# An antibody against MbtH, one candidate at a time

Our target is an MbtH protein from the Terrabacteria group, one of a family of small bacterial partners of nonribosomal peptide synthetases. The site we are looking at spans short strands, an adjoining loop and the edge of a helix. It mixes aromatic and aliphatic side chains with a few charges.

Here is the target: MDDASVKVLVNHEEQYSLWPDFLAVPAGWKETGVSGSKEECLSYVREVWTDMRPLSLRRQMEESAAAGA

And here is our starting antibody Fv: VH: EVQLQQPGPVLVKPGASVRMSCKASGYTFTDISINWVKQSHGKSLEWIGIIKPKNGKTKYNQKFKGKATLTVDTSSSTAYMELNSLTSEDSAVYYCTRASYDGNLTSAMAYWGQGTSVTVSS VL: DVVLTQTPLSLPVNIGDQASISCKSTKSVALSDELNFLDWYLQKPGQSPQLLIYLASNRYSGVPDRFSGSGSGTDFTLKISRVEAEDLGVYYCFQSLLPFTFGSGTKLEIK

Numbering runs sequentially along each chain, rather than following an antibody scheme. Every structure and every effect of a mutation here is computed, not measured.

At the start, the heavy chain gathers around target Asp21, Phe22 and Ala24, while the light chain covers target Leu18, Trp19, Pro20, Leu23 and Lys38. Each candidate is built on, and compared with, the best design so far, which we call the template.

## 1. Light Leu98 to Pro

We begin in CDR-L3 with light Leu98 to Pro. The leucine has no consistent contact with the target. In the prediction, this mutation appears to boost binding greatly, and the candidate becomes our template.

The proline rests against target Ser5, Pro20 and Phe22, and its backbone hydrogen-bonds to that of Ser5. Its compact ring probably suits this spot, and may also stiffen the loop in a useful shape.

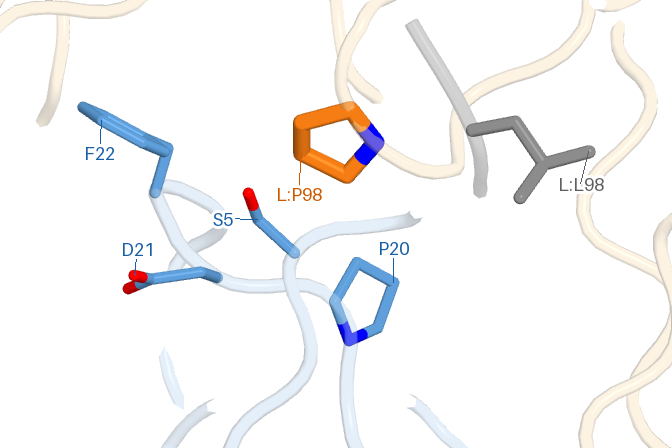
Light Leu98 to Pro beside target Ser5, Pro20, Asp21 and Phe22, with the old side chain gray, the new one orange and target residues blue. Here and below, any dashes link polar atoms that lie close in one sampled model; the text goes by what most predictions agree on, which may be fewer bonds.

## 2. Heavy Leu105 to Asn, heavy Met109 to Glu, light Ser96 to Thr

Here we combine heavy Leu105 to Asn, heavy Met109 to Glu and light Ser96 to Thr. Neither heavy residue holds a steady target contact, and the serine only grazes target Pro20 and Leu23. We can label the set as predicted to enhance affinity, and all three mutations go into the template.

The new residues touch no more than the old ones did. Elsewhere, heavy Tyr101 and light Phe100 settle against target Leu23, and heavy Lys59 moves its hydrogen bond from target Ser5 to the Ala4 backbone. Light Pro98 loses its backbone bond. The benefit may be indirect, through loop shape, and we cannot credit any one mutation.

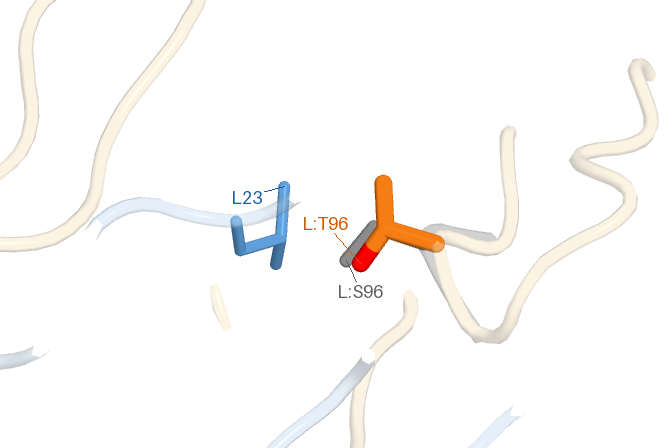
Light Ser96 to Thr, with target Leu23.

## 3. Heavy Ile50 to Leu, light Leu35 to Pro, light Phe100 to Tyr

Now we take heavy Ile50 to Leu, light Leu35 to Pro and light Phe100 to Tyr. The originals lie against target Phe22, lightly against Trp19, and against Leu23, respectively. The computed outcome is a steep decline in binding, so the template stays.

The complex is too uncertain for us to read new contacts. Altered branching, a constrained backbone or a hydroxyl at a nonpolar contact could each be responsible.

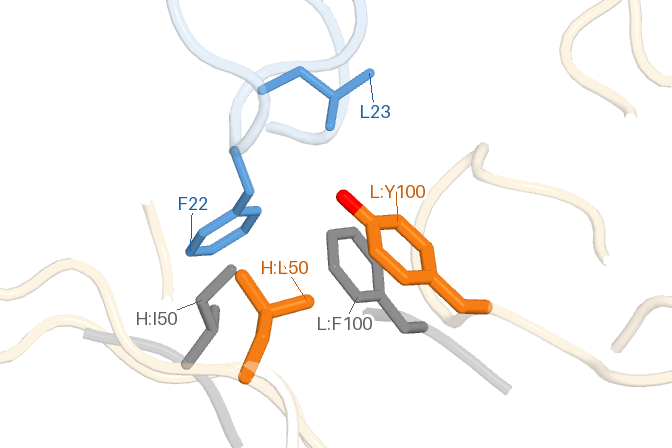
Heavy Ile50 to Leu and light Phe100 to Tyr, with target Phe22 and Leu23.

## 4. Heavy Asn104 to Met

Next comes heavy Asn104 to Met, at a CDR-H3 position with no regular partner on the target. The mutation appears neutral for predicted binding, and we keep the asparagine.

Methionine just brushes target Pro26, while heavy Lys59 loses its bond to the target Ala4 backbone. Such a glancing nonpolar contact presumably buries too little to matter.

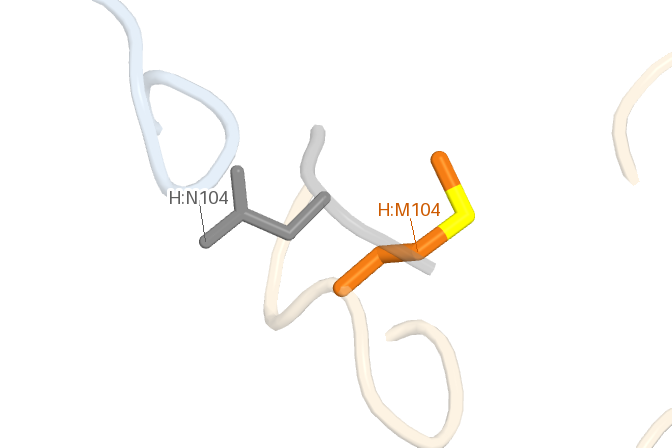
Heavy Asn104 to Met, with the old binder laid onto the new pose and no target residue near enough to draw.

## 5. Light Phe37 to Ser

Consider light Phe37 to Ser in CDR-L1, where the ring lies across target Trp19, Pro20 and Leu23. This one we label as strongly reducing predicted affinity, and we set it aside.

Serine retains only a faint contact with Pro20. The pose shifts, and light Leu31 comes away from target Val6 and Lys38. The ring probably both covers the hydrophobic patch and supports its neighbours, which a small polar side chain cannot do.

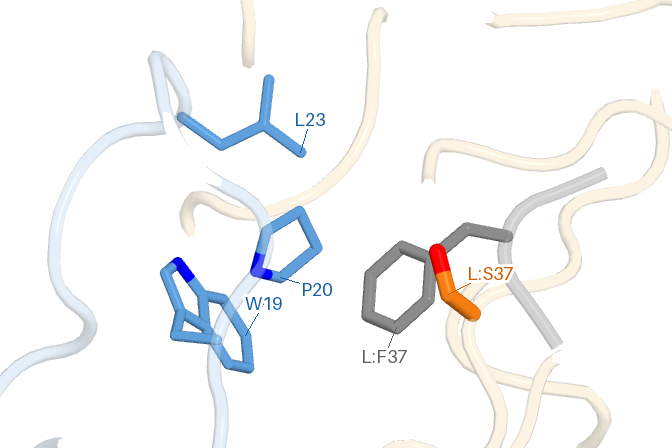
Light Phe37 to Ser, with target Trp19, Pro20 and Leu23.

## 6. Heavy Lys57 to His, light Ala30 to Val, light Phe100 to Ile

We change heavy Lys57 to His, light Ala30 to Val and light Phe100 to Ile. The lysine forms a salt bridge with target Asp21 and leans on Phe22. The alanine's backbone hydrogen-bonds to target Lys38, and the phenylalanine meets Leu23. The result is a large fall in modelled binding, and the template is unchanged.

No reliable pose emerges. Mostly uncharged histidine would be a poor partner for Asp21, but the other two mutations may matter as much.

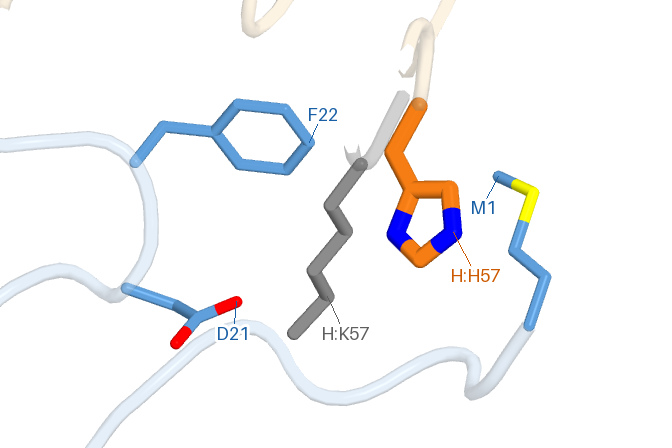
Heavy Lys57 to His, with target Met1, Asp21 and Phe22.

## 7. Light Pro98 to Ile

Let's look at light Pro98 to Ile. In the template, the proline nestles among target Ser5, Pro20, Asp21 and Phe22. By the calculation, this appears to compromise binding, so proline stays.

Isoleucine contacts target Asp3 and Ala4 instead. Light Lys27 gains a salt bridge to Asp3, and heavy Lys52 a bond to the target Asp21 backbone, while heavy Lys59 loses its Ala4 bond. Those polar gains apparently do not repay the loss of the proline's fit.

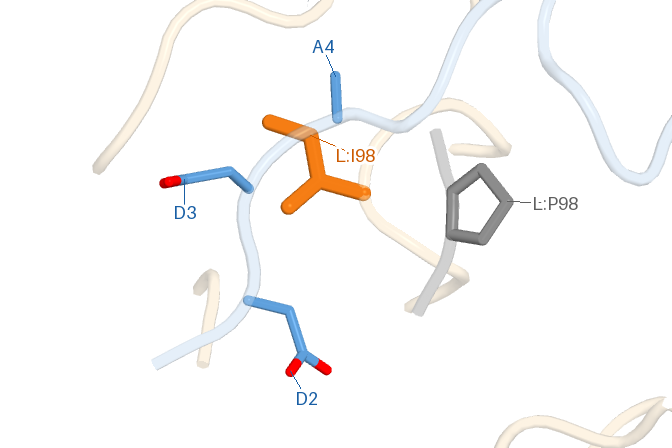
Light Pro98 to Ile near target Asp2, Asp3 and Ala4, with the old binder laid onto the new pose.

## 8. Light Phe37 to Tyr

Light Phe37 to Tyr adds a hydroxyl to the ring that covers target Trp19, Pro20 and Leu23. The verdict is lower predicted affinity, and we retain phenylalanine.

Tyrosine keeps Trp19 and Pro20 but lets go of Leu23. Heavy Lys59 trades target Ala4 for Ser5, and light Pro98 regains its backbone bond to Ser5. Keeping a ring seems to limit the damage compared with serine, but the hydroxyl may be awkward in these nonpolar surroundings.

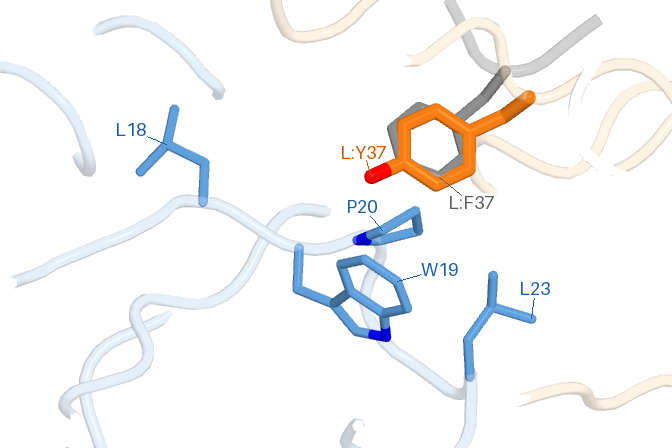
Light Phe37 to Tyr, with target Leu18, Trp19, Pro20 and Leu23.

## 9. Heavy Lys52 to Asn, light Leu31 to Phe, light Phe100 to Leu

This candidate carries heavy Lys52 to Asn, light Leu31 to Phe and light Phe100 to Leu. The lysine pairs with target Asp21 and touches Phe22, although it also sits near the like charge of target Lys7. The leucine contacts target Val6, Leu18, Trp19, Pro20 and Lys38, and the phenylalanine contacts Leu23. The outcome is a sharp drop in predicted binding, and we carry none of them forward.

The binder has no trustworthy placement. Lost charge pairing, crowding at light 31 and reduced cover for Leu23 are all plausible, and we cannot separate them.

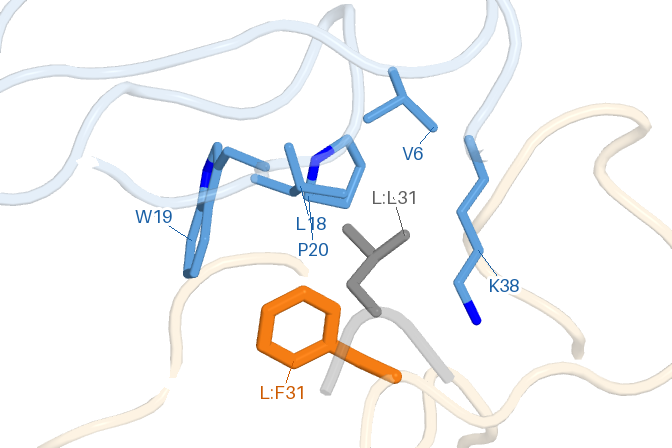
Light Leu31 to Phe, with the variant laid onto the earlier design's pose beside target Val6, Leu18, Trp19, Pro20 and Lys38.

## 10. Heavy Lys59 to Asn

In CDR-H2 we have heavy Lys59 to Asn. The lysine hydrogen-bonds to the backbone of target Asp3 and Ala4 and rests on Phe22. Predicted binding appears essentially unaffected, and the template stands.

Asparagine keeps the Phe22 contact without those hydrogen bonds. That suggests they contribute little, perhaps because water can satisfy the same groups near the target's chain end.

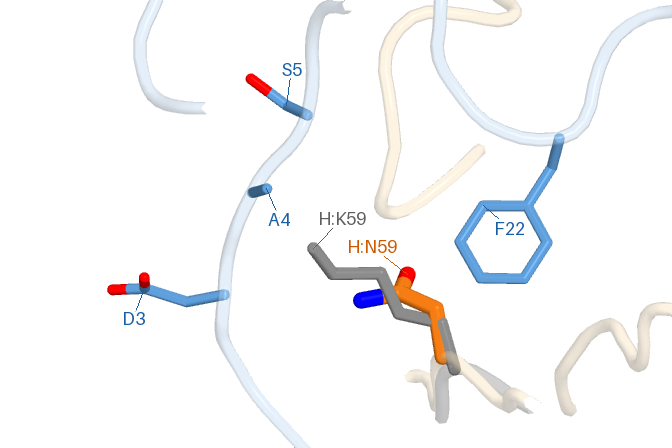
Heavy Lys59 to Asn, with target Asp3, Ala4, Ser5 and Phe22.

## 11. Light Leu35 to Ile, Pro98 to Leu, Phe100 to Thr

Here the mutations are light Leu35 to Ile, Pro98 to Leu and Phe100 to Thr. The leucine skims target Trp19, the proline sits among Ser5, Pro20, Asp21 and Phe22, and the phenylalanine covers Leu23. We mark the combination as greatly reducing computed affinity, and leave it behind.

Light Ile35 makes firmer contact with Trp19, but Leu98 reaches only Phe22 and Thr100 has no lasting partner. Light Leu97 also leaves target Pro20. The thinner packing along CDR-L3 is a likely cause, though we cannot apportion it.

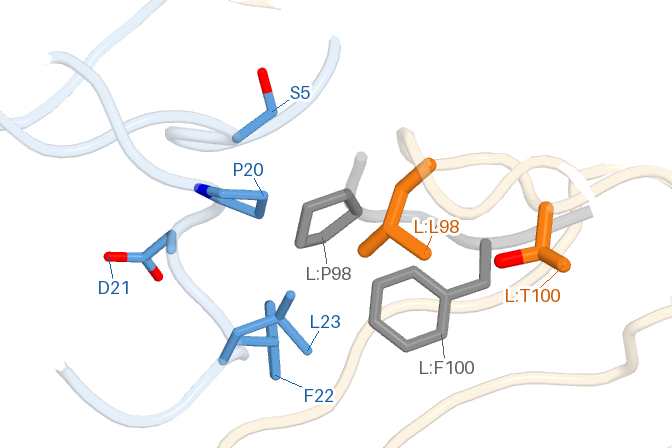
Light Pro98 to Leu and Phe100 to Thr, with target Ser5, Pro20, Asp21, Phe22 and Leu23.

## 12. Light Leu97 to Tyr

We turn to light Leu97 to Tyr, replacing a side chain that sits against target Pro20. The modelled outcome is a decline in binding, so leucine remains.

Tyrosine contacts target Val6 instead, and light Leu31 loses its own Val6 contact. Light Thr96 moves closer to target Leu23. The larger ring seems to abandon Pro20 only to compete for a surface that was already covered.

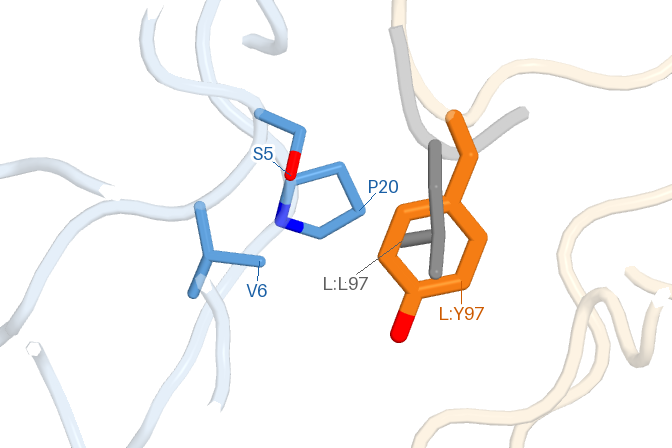
Light Leu97 to Tyr, with target Ser5, Val6 and Pro20.

## 13. Light Leu31 to Asn

Now take light Leu31 to Asn. This leucine is surrounded by target Val6, Leu18, Trp19, Pro20 and Lys38. In the model, the mutation appears to weaken binding severely, and we do not adopt it.

Asparagine scarcely reaches Leu18, and the pose moves. Light Ala30 loses target Lys38, heavy Tyr101 loses Leu23 and heavy Lys59 loses Ala4. New contacts from light Asp33 to target Ser17 and light Thr96 to Leu23 do not compensate. Since the two side chains are similar in size, leucine's hydrophobicity is probably what anchors this loop.

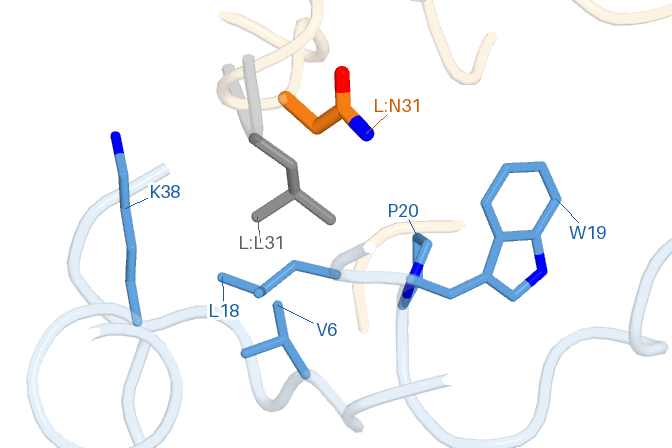
Light Leu31 to Asn, with target Val6, Leu18, Trp19, Pro20 and Lys38.

## 14. Light Pro98 to Leu

Light Pro98 to Leu, on its own, restores the starting residue where proline meets target Ser5, Pro20, Asp21 and Phe22. It registers as reducing predicted affinity, and the template holds.

Leucine touches only Phe22, and heavy Lys59 loses its bond to target Ala4. This supports our reading of candidate 1. The decline is smaller than in candidate 11, suggesting that one or both of the other mutations there added to the cost.

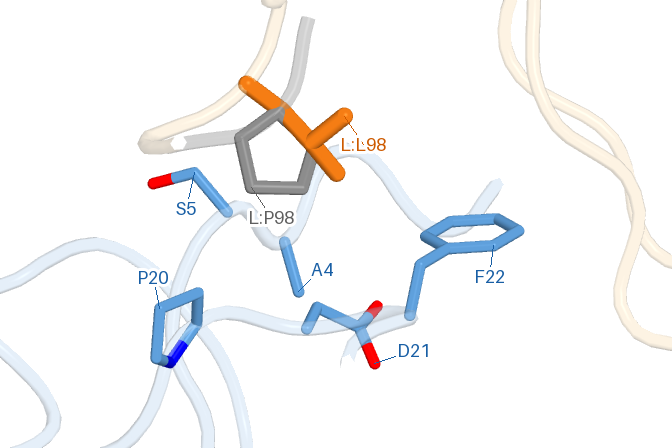
Light Pro98 to Leu, with target Ala4, Ser5, Pro20, Asp21 and Phe22.

## 15. Light Pro98 to Glu

With light Pro98 to Glu, we put a charge where the ring contacts target Ser5, Pro20, Asp21 and Phe22. The result is weaker predicted binding, and we stay with proline.

Glutamate makes only a marginal contact with Ser5. Light Leu97 loses target Pro20, although heavy Lys52 engages Asp21 more closely. Nearby acidic residues may be unwelcoming, but the uncharged replacements also fall short, so proline's shape is the likelier common explanation.

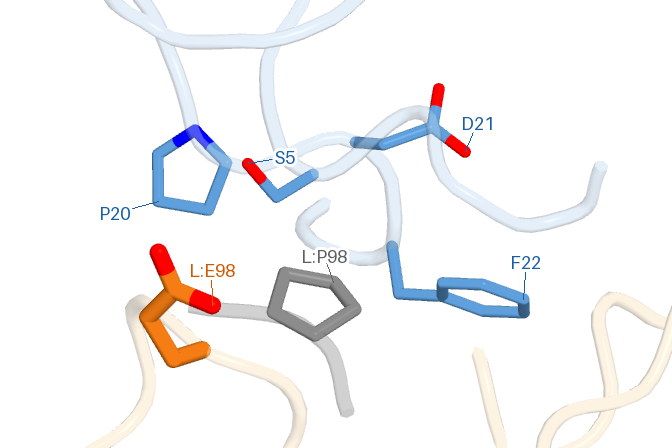
Light Pro98 to Glu, with target Ser5, Pro20, Asp21 and Phe22.

## 16. Heavy Ala99 to Ile

At the base of CDR-H3 we have heavy Ala99 to Ile. The alanine is only just within reach of target Leu23. According to the prediction, this appears to boost binding, and the candidate becomes the template.

Isoleucine has the same faint contact, and light Phe37 actually loses Leu23. These contacts do not explain the gain. The extra bulk may brace CDR-H3 from within.

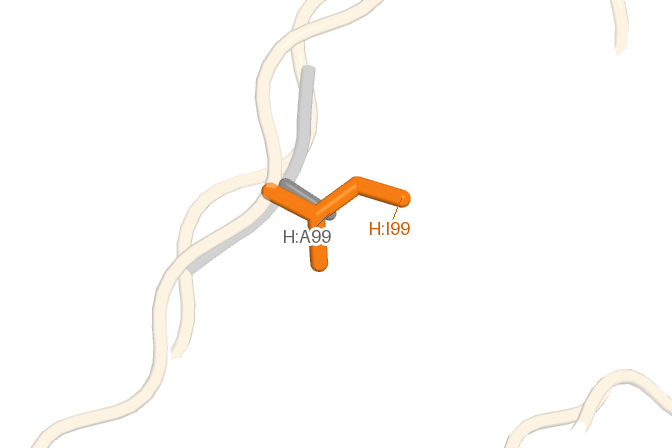
Heavy Ala99 to Ile, with no target residue near enough to draw.

## What this target wants

Candidate 16 is our best design overall. It carries heavy Ala99 to Ile, Leu105 to Asn and Met109 to Glu, with light Ser96 to Thr and Leu98 to Pro. It is predicted to bind far better than the start, with moderate confidence in the interface.

Here is its sequence: VH: EVQLQQPGPVLVKPGASVRMSCKASGYTFTDISINWVKQSHGKSLEWIGIIKPKNGKTKYNQKFKGKATLTVDTSSSTAYMELNSLTSEDSAVYYCTRISYDGNNTSAEAYWGQGTSVTVSS VL: DVVLTQTPLSLPVNIGDQASISCKSTKSVALSDELNFLDWYLQKPGQSPQLLIYLASNRYSGVPDRFSGSGSGTDFTLKISRVEAEDLGVYYCFQTLPPFTFGSGTKLEIK

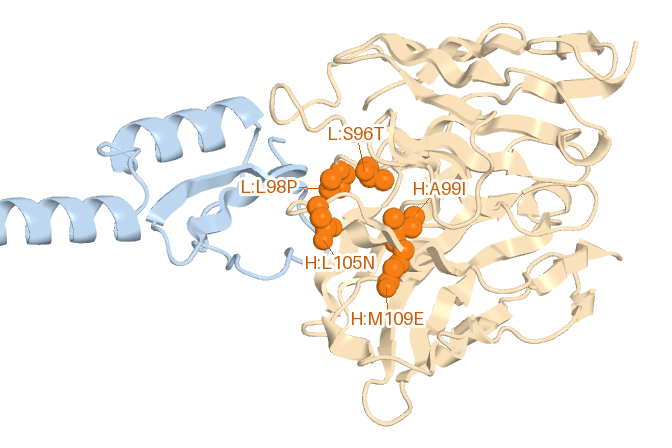
The whole final complex, with the target pale blue, the binder pale orange and side chains that differ from the start as orange spheres.

The predictions favor close nonpolar packing on the target stretch from Leu18 to Leu23. The clearest preferences are on the light chain: leucine at 31, phenylalanine at 37 and leucine at 97 around target Trp19 and Pro20, and proline at 98 between Ser5 and Phe22. Light Phe100, on target Leu23, also looks worth keeping. Every candidate replacing it fares far worse, though it is never changed alone.

On the heavy chain, Ile50, Lys52, Lys57 and Lys59 surround target Phe22, Ser33 bonds to its backbone, and Lys57 pairs with Asp21. Of these, only position 59 is tested alone, and it tolerates asparagine. In the final model, heavy Tyr101 covers target Trp19 and Leu23, and heavy Asn104 hydrogen-bonds to Trp29 and the Ala27 backbone. Isoleucine is favored over alanine at heavy 99, perhaps as internal support.

Finally, the predictions argue against polar replacements at light 31 and 37, a bulky ring at light 97, and giving up the proline at light 98. Across these candidates, extra hydrogen bonds and salt bridges do not make up for disturbing that nonpolar fit.